What makes a nanobody a better predicted binder for the Sideroxydans cyclic nucleotide-binding domain-containing protein?

The target is a cyclic nucleotide-binding domain-containing protein from Sideroxydans sp.

Target sequence: MTHIQNILGKSMLLEELSASEIEIVRSLLSTRHVDCGDVITQPRDEHTDNLFILVRGRIEVRIESEEGINTLIVVNPGDLAGIITFSGRSISPIKVTAVALEATQVLSMERARFESLIYTHPQLMYRFYQGMVRHTHRMMRHFNAALIDLKRQISPSEGVR

Starting nanobody, with residues numbered sequentially along the chain: QVQLQESGGGLVQAGESLRLSCAASGGTSSINIMGWFRQAPGKEREFVASISRSGNTEYAMDFVKGRFTISRDNSKNTLYLQMNSLKPEDTAVYYCAASERRGFGVSESYYAYWGQGTQVTVSS

Predicted starting complex, target first:
């Protein structure tokens, strides 16, 4: 089994799942091919809560909050986009836009399809969300490292801060 | 007002190829996403693939291995599904569907317009 199965095996989201549980998740996925410059996801309708796993290409993710706009580049196969809206859209007024910076392929999972598993596979959902927590922890470490680097660059010079 | 008409179904032998077509008419300028679903005997209708006006595509995971290819001719308002290396498991009624929504979706409720379906039967 293929490049896509290798990508799924590298995903932190799936590390807590058994082989049979991974196959169930795989059955809920679709693959999407997006040309350079086209939108992968953007804030709009209530049906935009998808999780994306990068297979190949390059994604610019723009995160807009009350504090401002931040931009991330997703380039590593197996990395995620859309986790903020997928896991907690009702909690925060954060707007996320993702655009392909080159021809890009992602795996996509609609939140509603995944949540339908609550009646048949609740332990799978628990383990999947454990993987999401681990991913979020990794992102927090990345942002903390970036903050430390920024603080080292700030210097006292003529009012620049 | 949007009407979809499938064609190209039929009886074929395993290993052969078939190309389905879906002609869209009536108010088609508002259509952004067109797609194919199929319903095998005794099963629920399932998503196969979809394509945007700009040519971006989405395939259900079972169809990612390349036997099926979706395409679209915007000038003719026609959607295609090229099906190669057909297997008896591909026997189903294939439905064309269309959505005015700008983003992709795989659920039936995402699509407002549906064709009547075309039967594909693959014998061994």
């Amino acid at each position: 089994m293929t490049h896509i199965q290798n990508i799924l095996g590298k995903s932190m989201l799936l590390e807590e799942l058994s082989a049979s549980e991974i196959e169930i998740v795989r059955s809920l996925l679709s693959t999407r091919h997006v040309d350079c410059g086209d939108v992968i996801t953007q804030p709009r309708d209530e049906h935009t809560d998808n999780l994306f796993i990068l297979v190949r290409g390059r994604i610019e993710v723009r995160i807009e909050s009350e504090e401002g706009i931040n931009t991330l580049i997703v380039v590593n196969p197996g990395d995620l986009a859309g986790i903020i809206t997928f896991s907690g859209r009702s909690i925060s007024p954060i707007k996320v836009t993702a655009v392909a910076l080159e021809a890009t392929q992602v795996l996509s999972m609609e939140r509603a399809r995944f949540e339908s598993l609550i009646y048949t596979h609740p332990q799978l959902m628990y383990r999947f969300y454990q993987g999401m927590v681990r991913h979020t922890h990794r992102m927090m470490r990345h942002f903390n490292a970036a903050l430390i680097d920024l603080k080292r660059q700030i210097s006292p010079s003529e009012g620049v801060r | 007002q949007v009407q979809l008409q499938e064609s190209g179904g039929g009886l074929v032998q395993a290993g052969e190829s078939l190309r389905l077509s879906c002609a869209a008419s009536g108010g088609t300028s508002s259509i952004n996403i067109m797609g194919w679903f199929r319903q095998a005997p005794g099963k629920e209708r399932e998503f196969v693939a979809s394509i945007s006006r700009s040519g971006n595509t989405e395939y259900a995971m079972d169809f990612v291995k390349g036997r099926f290819t979706i395409s679209r001719d915007n000038s003719k308002n026609t959607l295609y599904l090229q099906m190669n290396s057909l297997k008896p498991e591909d026997t189903a009624v294939y439905y064309c569907a269309a959505s005015e929504r700008r983003g992709f979706g795989v659920s039936e409720s995402y699509y407002a317009y549906w064709g009547q379906g075309t039967q594909v039967t693959v014998s061994s």

All the structures here are computer models, and the binding effects were predicted by scoring those modelled interfaces, not measured in a lab.

The first mutant carried Y59→F in CDR2, and predicted binding was much reduced. In the starting design, the binder's Y59 paired backbone to backbone with the target's T31 and also packed against it. The mutant gave no placement reliable enough to read contacts from. The edit removes only a hydroxyl, so that polar group probably matters, although the starting contacts show no target partner for it. The starting design remained the incumbent.

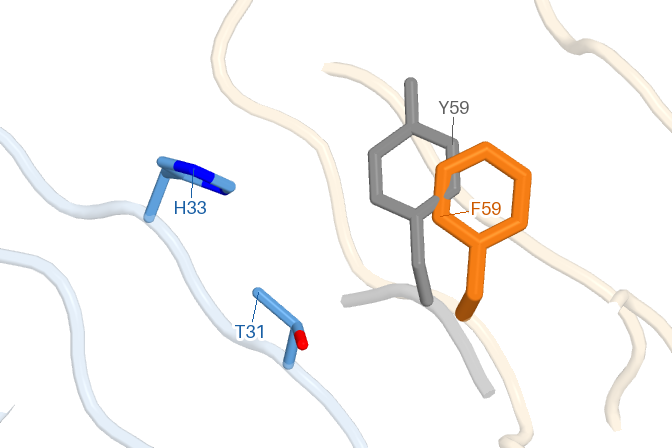
Close-up of Y59→F, with the old side chain in gray, the new one in orange and the target's T31 and H33 in blue. Throughout, dashed lines are the polar contacts of just the one model drawn; the text follows the consensus of the predictions, so the two can differ.

Next came G103→Q in CDR3, which left predicted binding essentially unchanged. G103 had no steady contact with the target. Q103 reached the target's Q42, hydrogen-bonding to its backbone and packing on it, and also packed on the target's D45. Those new polar contacts may simply be worth little at this spot. With no gain to carry forward, the incumbent stayed as it was.

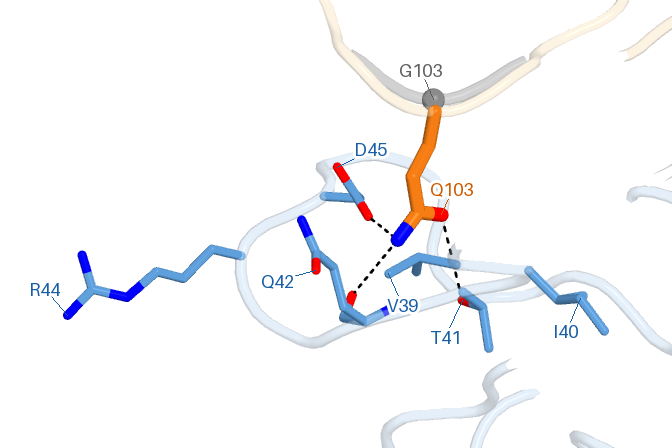
Close-up of G103→Q with the target's V39, I40, T41, Q42, R44 and D45.

V106→Y, also in CDR3, made a far poorer predicted binder. The incumbent's V106 used its backbone to hydrogen-bond with the target's E110, while its side chain packed on E110 and R113. With tyrosine there, the model found no dependable arrangement, so the fate of those contacts is unknown. Tyrosine is much bulkier than valine, and a likely reading is that this part of the interface has little room for it. The edit was dropped.

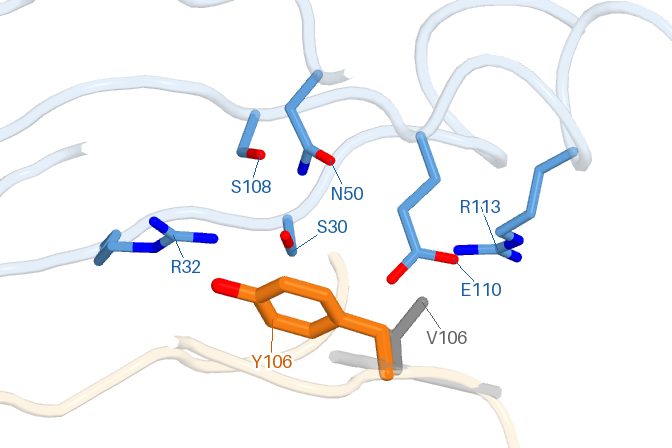
Close-up of V106→Y, laid onto the earlier design's pose, with the target's S30, R32, N50, S108, E110 and R113.

At G103 again, the edit G103→M ranked lower than the incumbent. The glycine had no steady target contact to lose, and M103 gained some, packing on the target's V39 and T41. On paper that looks like a modest hydrophobic gain, so the contacts don't explain the drop. What the mutant does show is that extra contact alone does not guarantee a better prediction. The incumbent kept its glycine.

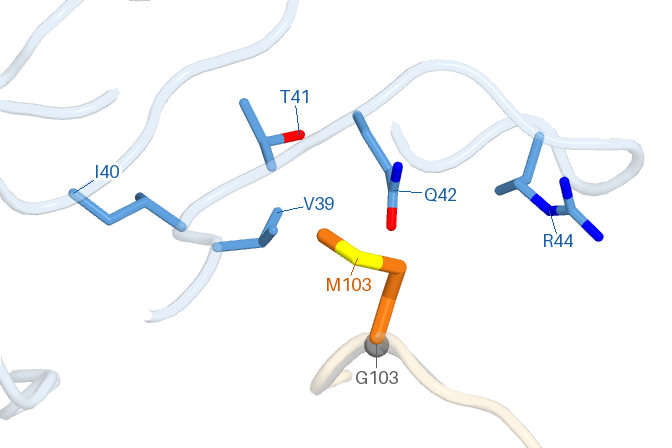
Close-up of G103→M with the target's V39, I40, T41, Q42 and R44.

G105→Y, two positions further along CDR3, was predicted to weaken binding severely. The incumbent's G105 made only marginal contact with the target's E110. The tyrosine version yielded no trustworthy interface, which leaves no new contacts to compare. Going from the smallest residue to a large aromatic one is a big change in size, and crowding is the probable problem. G105 therefore stayed in place.

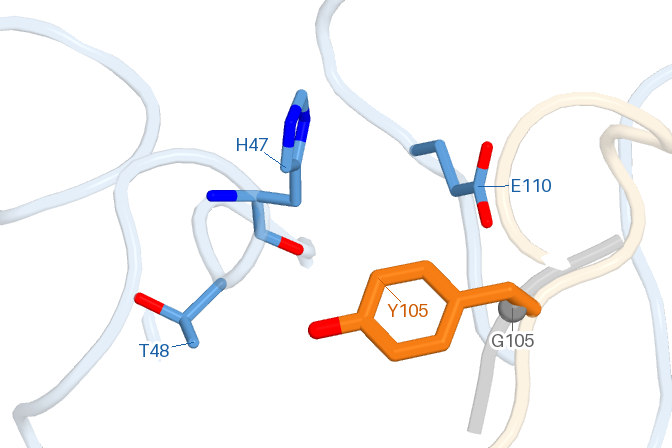
Close-up of G105→Y, laid onto the earlier design's pose, with the target's H47, T48 and E110.

The same position was then given a much smaller side chain, G105→S, and this mutant ranked higher than the incumbent. Where the glycine had only grazed the target's E110, S105 formed a hydrogen bond with it. Serine is small and polar, which probably suits a spot facing a negatively charged glutamate. G105→S was carried forward, so the incumbent now had S105.

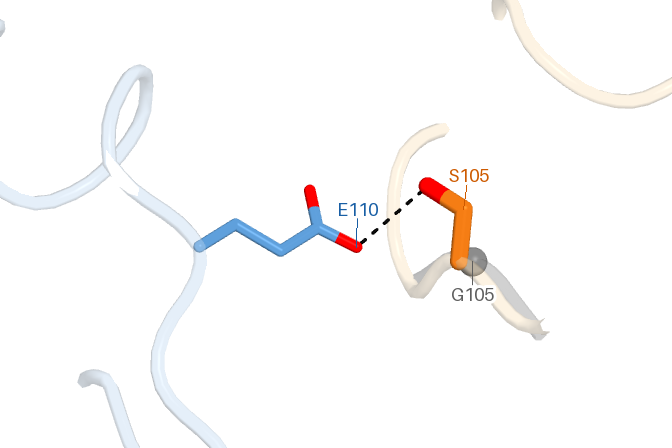
Close-up of G105→S with the target's E110.

F104→L, right beside the new serine, reduced predicted binding. F104 had packed on the target's R32. L104 still did so, and its backbone picked up hydrogen bonds to the target's R32 and H47. There were gains elsewhere too: the binder's Y59 packed on H33, V106 packed on E110, and S107 hydrogen-bonded to E110. The longer contact list did not bring a better rank. One possible reason is the loss of the aromatic ring next to the arginine. F104 was kept.

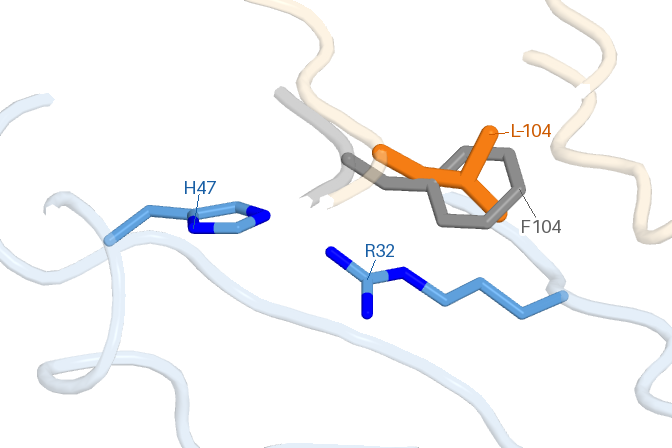
Close-up of F104→L with the target's R32 and H47.

Further along CDR3, Y110→L also made a poorer predicted binder. The incumbent's Y110 packed on the target's H47, whereas L110 hardly met it. Elsewhere, the binder's R101 gained packing on the target's E46, but that did not make up the difference. Leucine is smaller than tyrosine and has no aromatic ring, so the weaker contact with the histidine is a reasonable explanation. The incumbent was not changed.

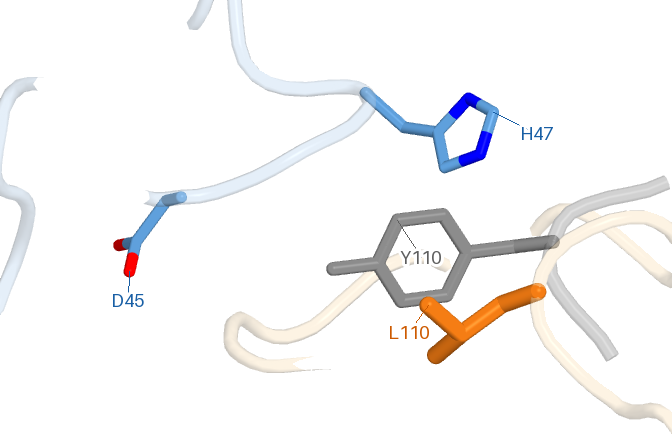
Close-up of Y110→L with the target's D45 and H47.

Back in CDR2, Y59→W was predicted to weaken binding by a large margin. In the incumbent, Y59 held its backbone-to-backbone hydrogen bonding with the target's T31. The tryptophan mutant had no pose firm enough to show whether that pairing survived. Tryptophan is aromatic like tyrosine but larger, and it lacks the tyrosine hydroxyl, so either difference could be to blame. Y59 stayed.

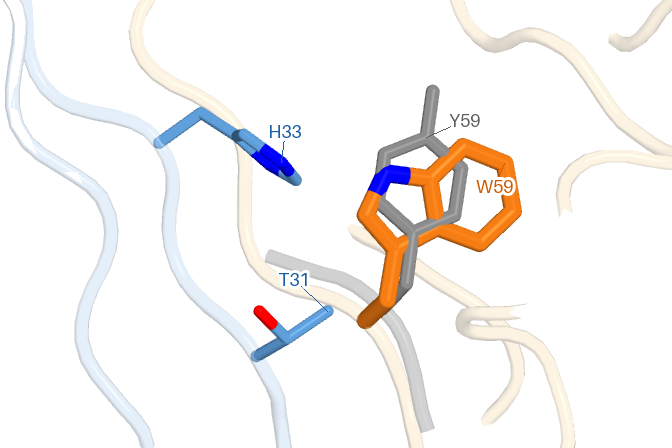
Close-up of Y59→W, laid onto the earlier design's pose, with the target's T31 and H33.

F104→Y tested the other side of the F104 question, and predicted binding was sharply reduced. Y104 still packed on the target's R32, as F104 had, so the local contact looked much the same. The binder's R102 also came to pack on the target's R44, which puts two positive charges close together. The added hydroxyl makes this side chain more polar, and that may be what the site tolerates badly, but the contacts do not settle it. Phenylalanine remained in the incumbent.

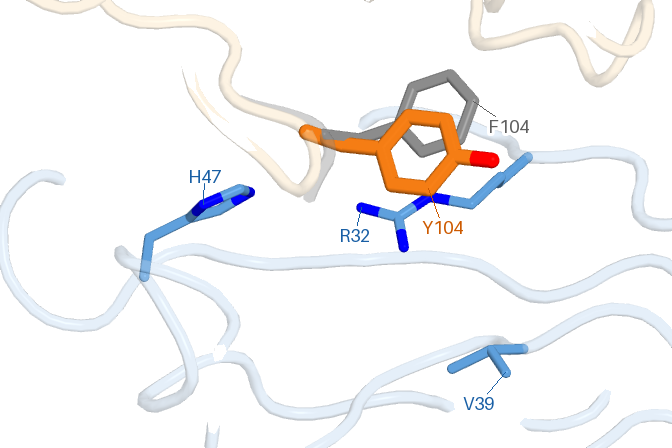
Close-up of F104→Y with the target's R32, V39 and H47.

N56→R in CDR2 ranked far lower than the incumbent. N56 was a busy residue: it packed on the target's V34 and D38, and its side chain hydrogen-bonded to D38 and to the backbone of D35. An arginine near two aspartates sounds attractive on charge alone, yet the model offered no convincing pose for it. Arginine is much larger than asparagine, so it probably cannot take over the same compact role. N56 was retained.

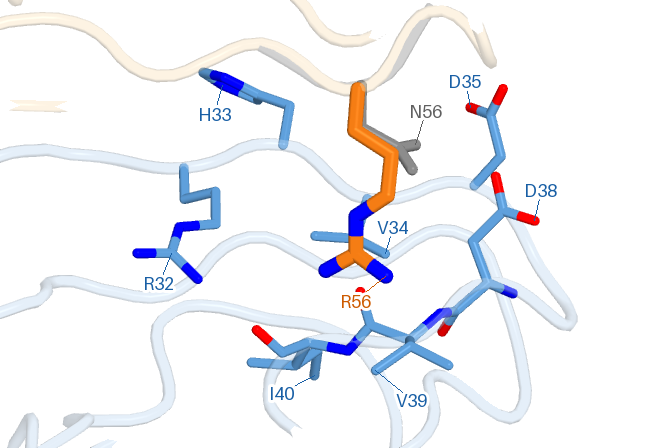
Close-up of N56→R, laid onto the earlier design's pose, with the target's R32, H33, V34, D35, D38, V39 and I40.

S105→A removed the hydroxyl from the serine gained earlier, and predicted binding fell. S105 had hydrogen-bonded to the target's E110, while A105 was left with only slight contact. Alanine is about as small as serine but cannot make that side-chain hydrogen bond, so the polar group is the likely source of the benefit. S105 stayed in the incumbent.

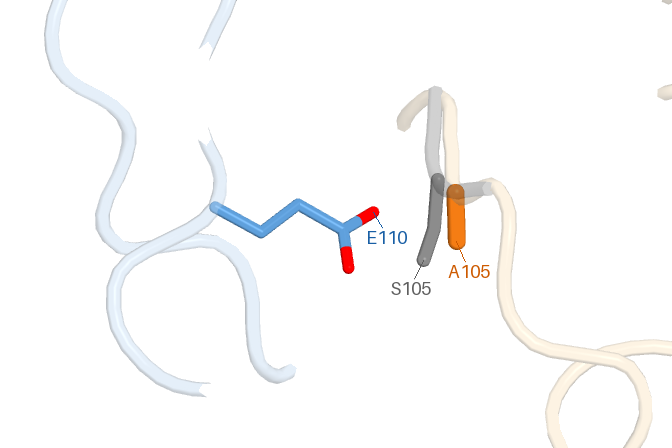
Close-up of S105→A with the target's E110.

Y59→K put a charged, flexible side chain at the CDR2 tyrosine, and the result was a much poorer predicted binder. This time the pose could be read, and K59 kept the backbone-to-backbone hydrogen bonding with the target's T31. That pairing is therefore not enough by itself. The tyrosine side chain seems to matter too, and lysine has neither its ring nor its hydroxyl. The incumbent kept Y59.

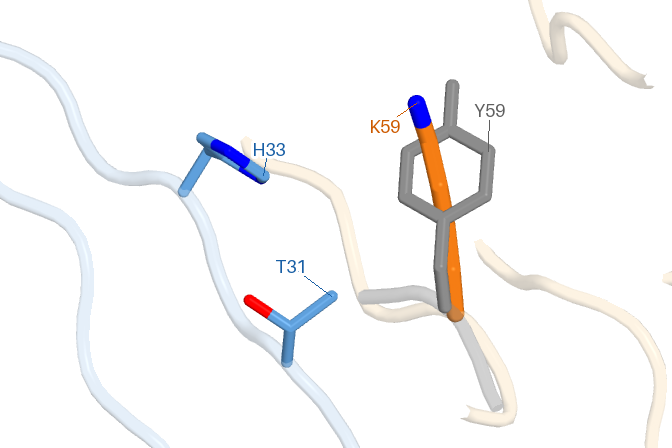
Close-up of Y59→K with the target's T31 and H33.

S54→R, elsewhere in CDR2, was predicted to strengthen binding. The serine had made only glancing contact with the target's D35 and D38. R54 packed on D38 and formed a salt bridge with it. A long, positively charged side chain facing an aspartate is a natural match, and that is the likely reason for the gain. The edit was carried forward, giving an incumbent with both R54 and S105.

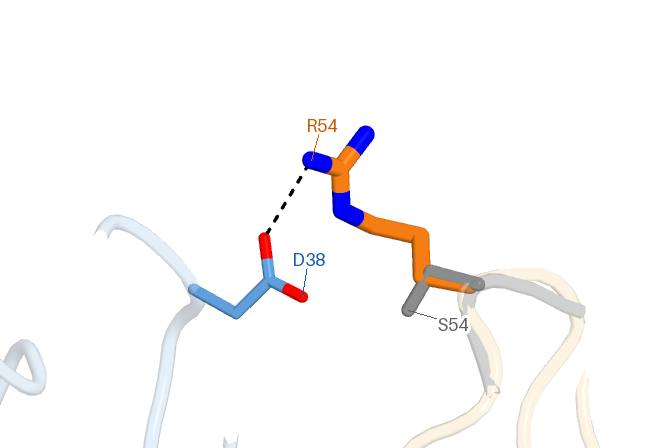
Close-up of S54→R with the target's D38.

With R54 in place, N56→R was tried again, and predicted binding was once more greatly reduced. The incumbent's N56 still had its packing on the target's V34 and D38 and its hydrogen bonds to D38 and the backbone of D35. As before, the arginine version produced no pose worth interpreting. Its size remains the simplest explanation, and a second positive charge near R54 may not help. N56 stayed as it was.

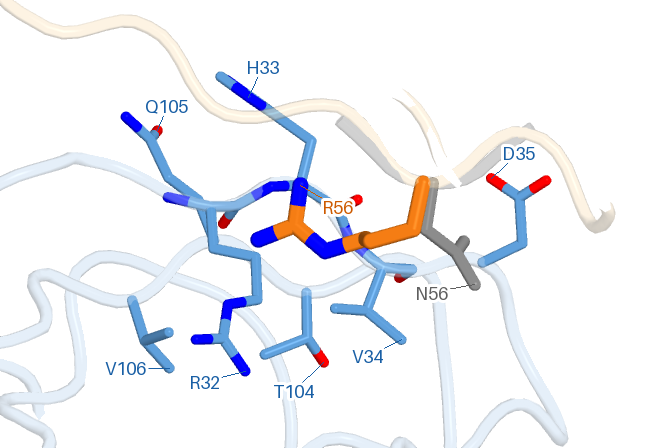
Close-up of N56→R, laid onto the earlier design's pose, with the target's R32, H33, V34, D35, T104, Q105 and V106.

Y59→P ranked far below the incumbent. Y59 was still paired through its backbone with the target's T31, and the proline mutant gave no reliable view of what replaced that. Proline is poorly suited to backbone pairing of this kind, and it also lacks the tyrosine side chain, so it probably loses on both counts. The incumbent again kept its tyrosine.

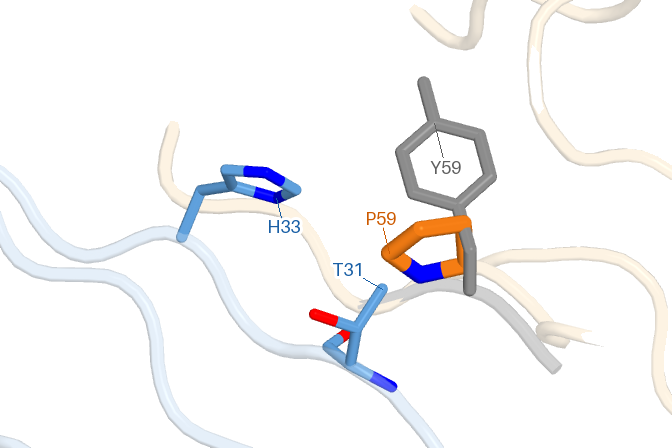
Close-up of Y59→P, laid onto the earlier design's pose, with the target's T31 and H33.

R54→L replaced the arginine gained earlier, and predicted binding dropped steeply. R54 had packed on the target's D38 and formed a salt bridge with it. The leucine mutant had no dependable pose, but an uncharged side chain cannot form a salt bridge, which fits the result. R54 stayed.

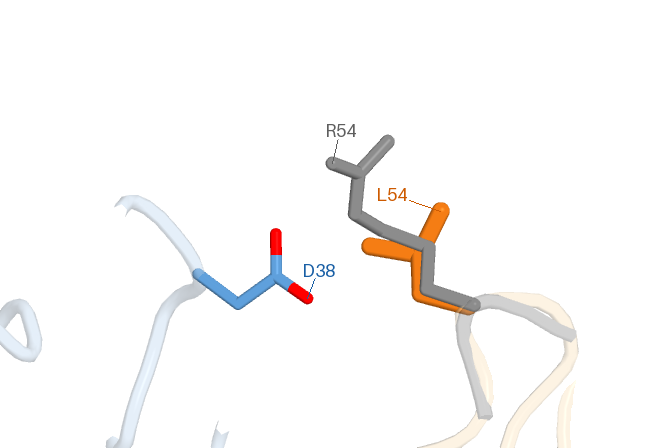
Close-up of R54→L, laid onto the earlier design's pose, with the target's D38.

That leaves the incumbent with S54→R and G105→S as the best design overall, and it is a far better predicted binder than the starting nanobody. Each edit improved the prediction when it was added on its own to the incumbent of the time.

Best design: QVQLQESGGGLVQAGESLRLSCAASGGTSSINIMGWFRQAPGKEREFVASISRRGNTEYAMDFVKGRFTISRDNSKNTLYLQMNSLKPEDTAVYYCAASERRGFSVSESYYAYWGQGTQVTVSS

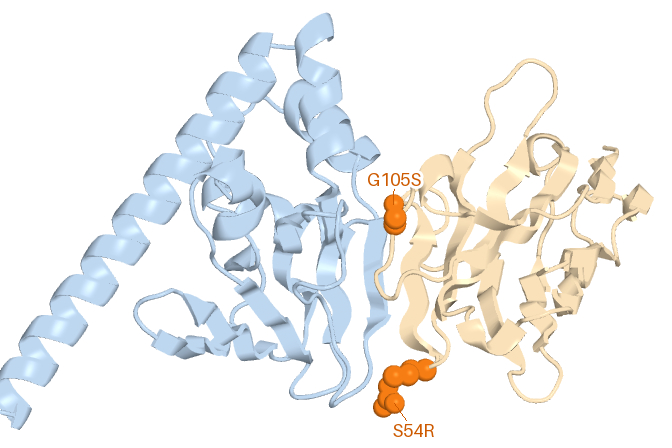
The whole final complex, with the target in pale blue, the binder in pale orange and the side chains that differ from the start shown as orange spheres.

So what does this target seem to want? In CDR2, the predictions favor a long, positively charged side chain at 54 to meet the target's D38, and a compact polar one at 56, where asparagine serves D35 and D38 but arginine failed twice. At 59 they favor tyrosine itself: phenylalanine, tryptophan, lysine and proline all ranked far lower, and the lysine result says that keeping the backbone pairing with T31 is not sufficient.

In CDR3, position 105 favors something small that can hydrogen-bond to the target's E110. Serine did better than glycine or alanine, and tyrosine did badly. Position 104, against R32, favors phenylalanine over both leucine and tyrosine, which hints at a ring without added polarity. Valine at 106 and tyrosine at 110 also look worth keeping, though each rests on a single substitution. Position 103 offered nothing: glutamine was neutral and methionine was worse.

The things to avoid are bulk at 105 and 106, loss of charge at 54, and any swap at 59 made on the assumption that a similar residue will do. It also seems sensible not to add positive charge near the target's R44, since the binder's R102 already sits close to it, although no edit tested that directly. Finally, don't judge a mutant by its number of contacts: F104→L and G103→M both gained some and still ranked lower.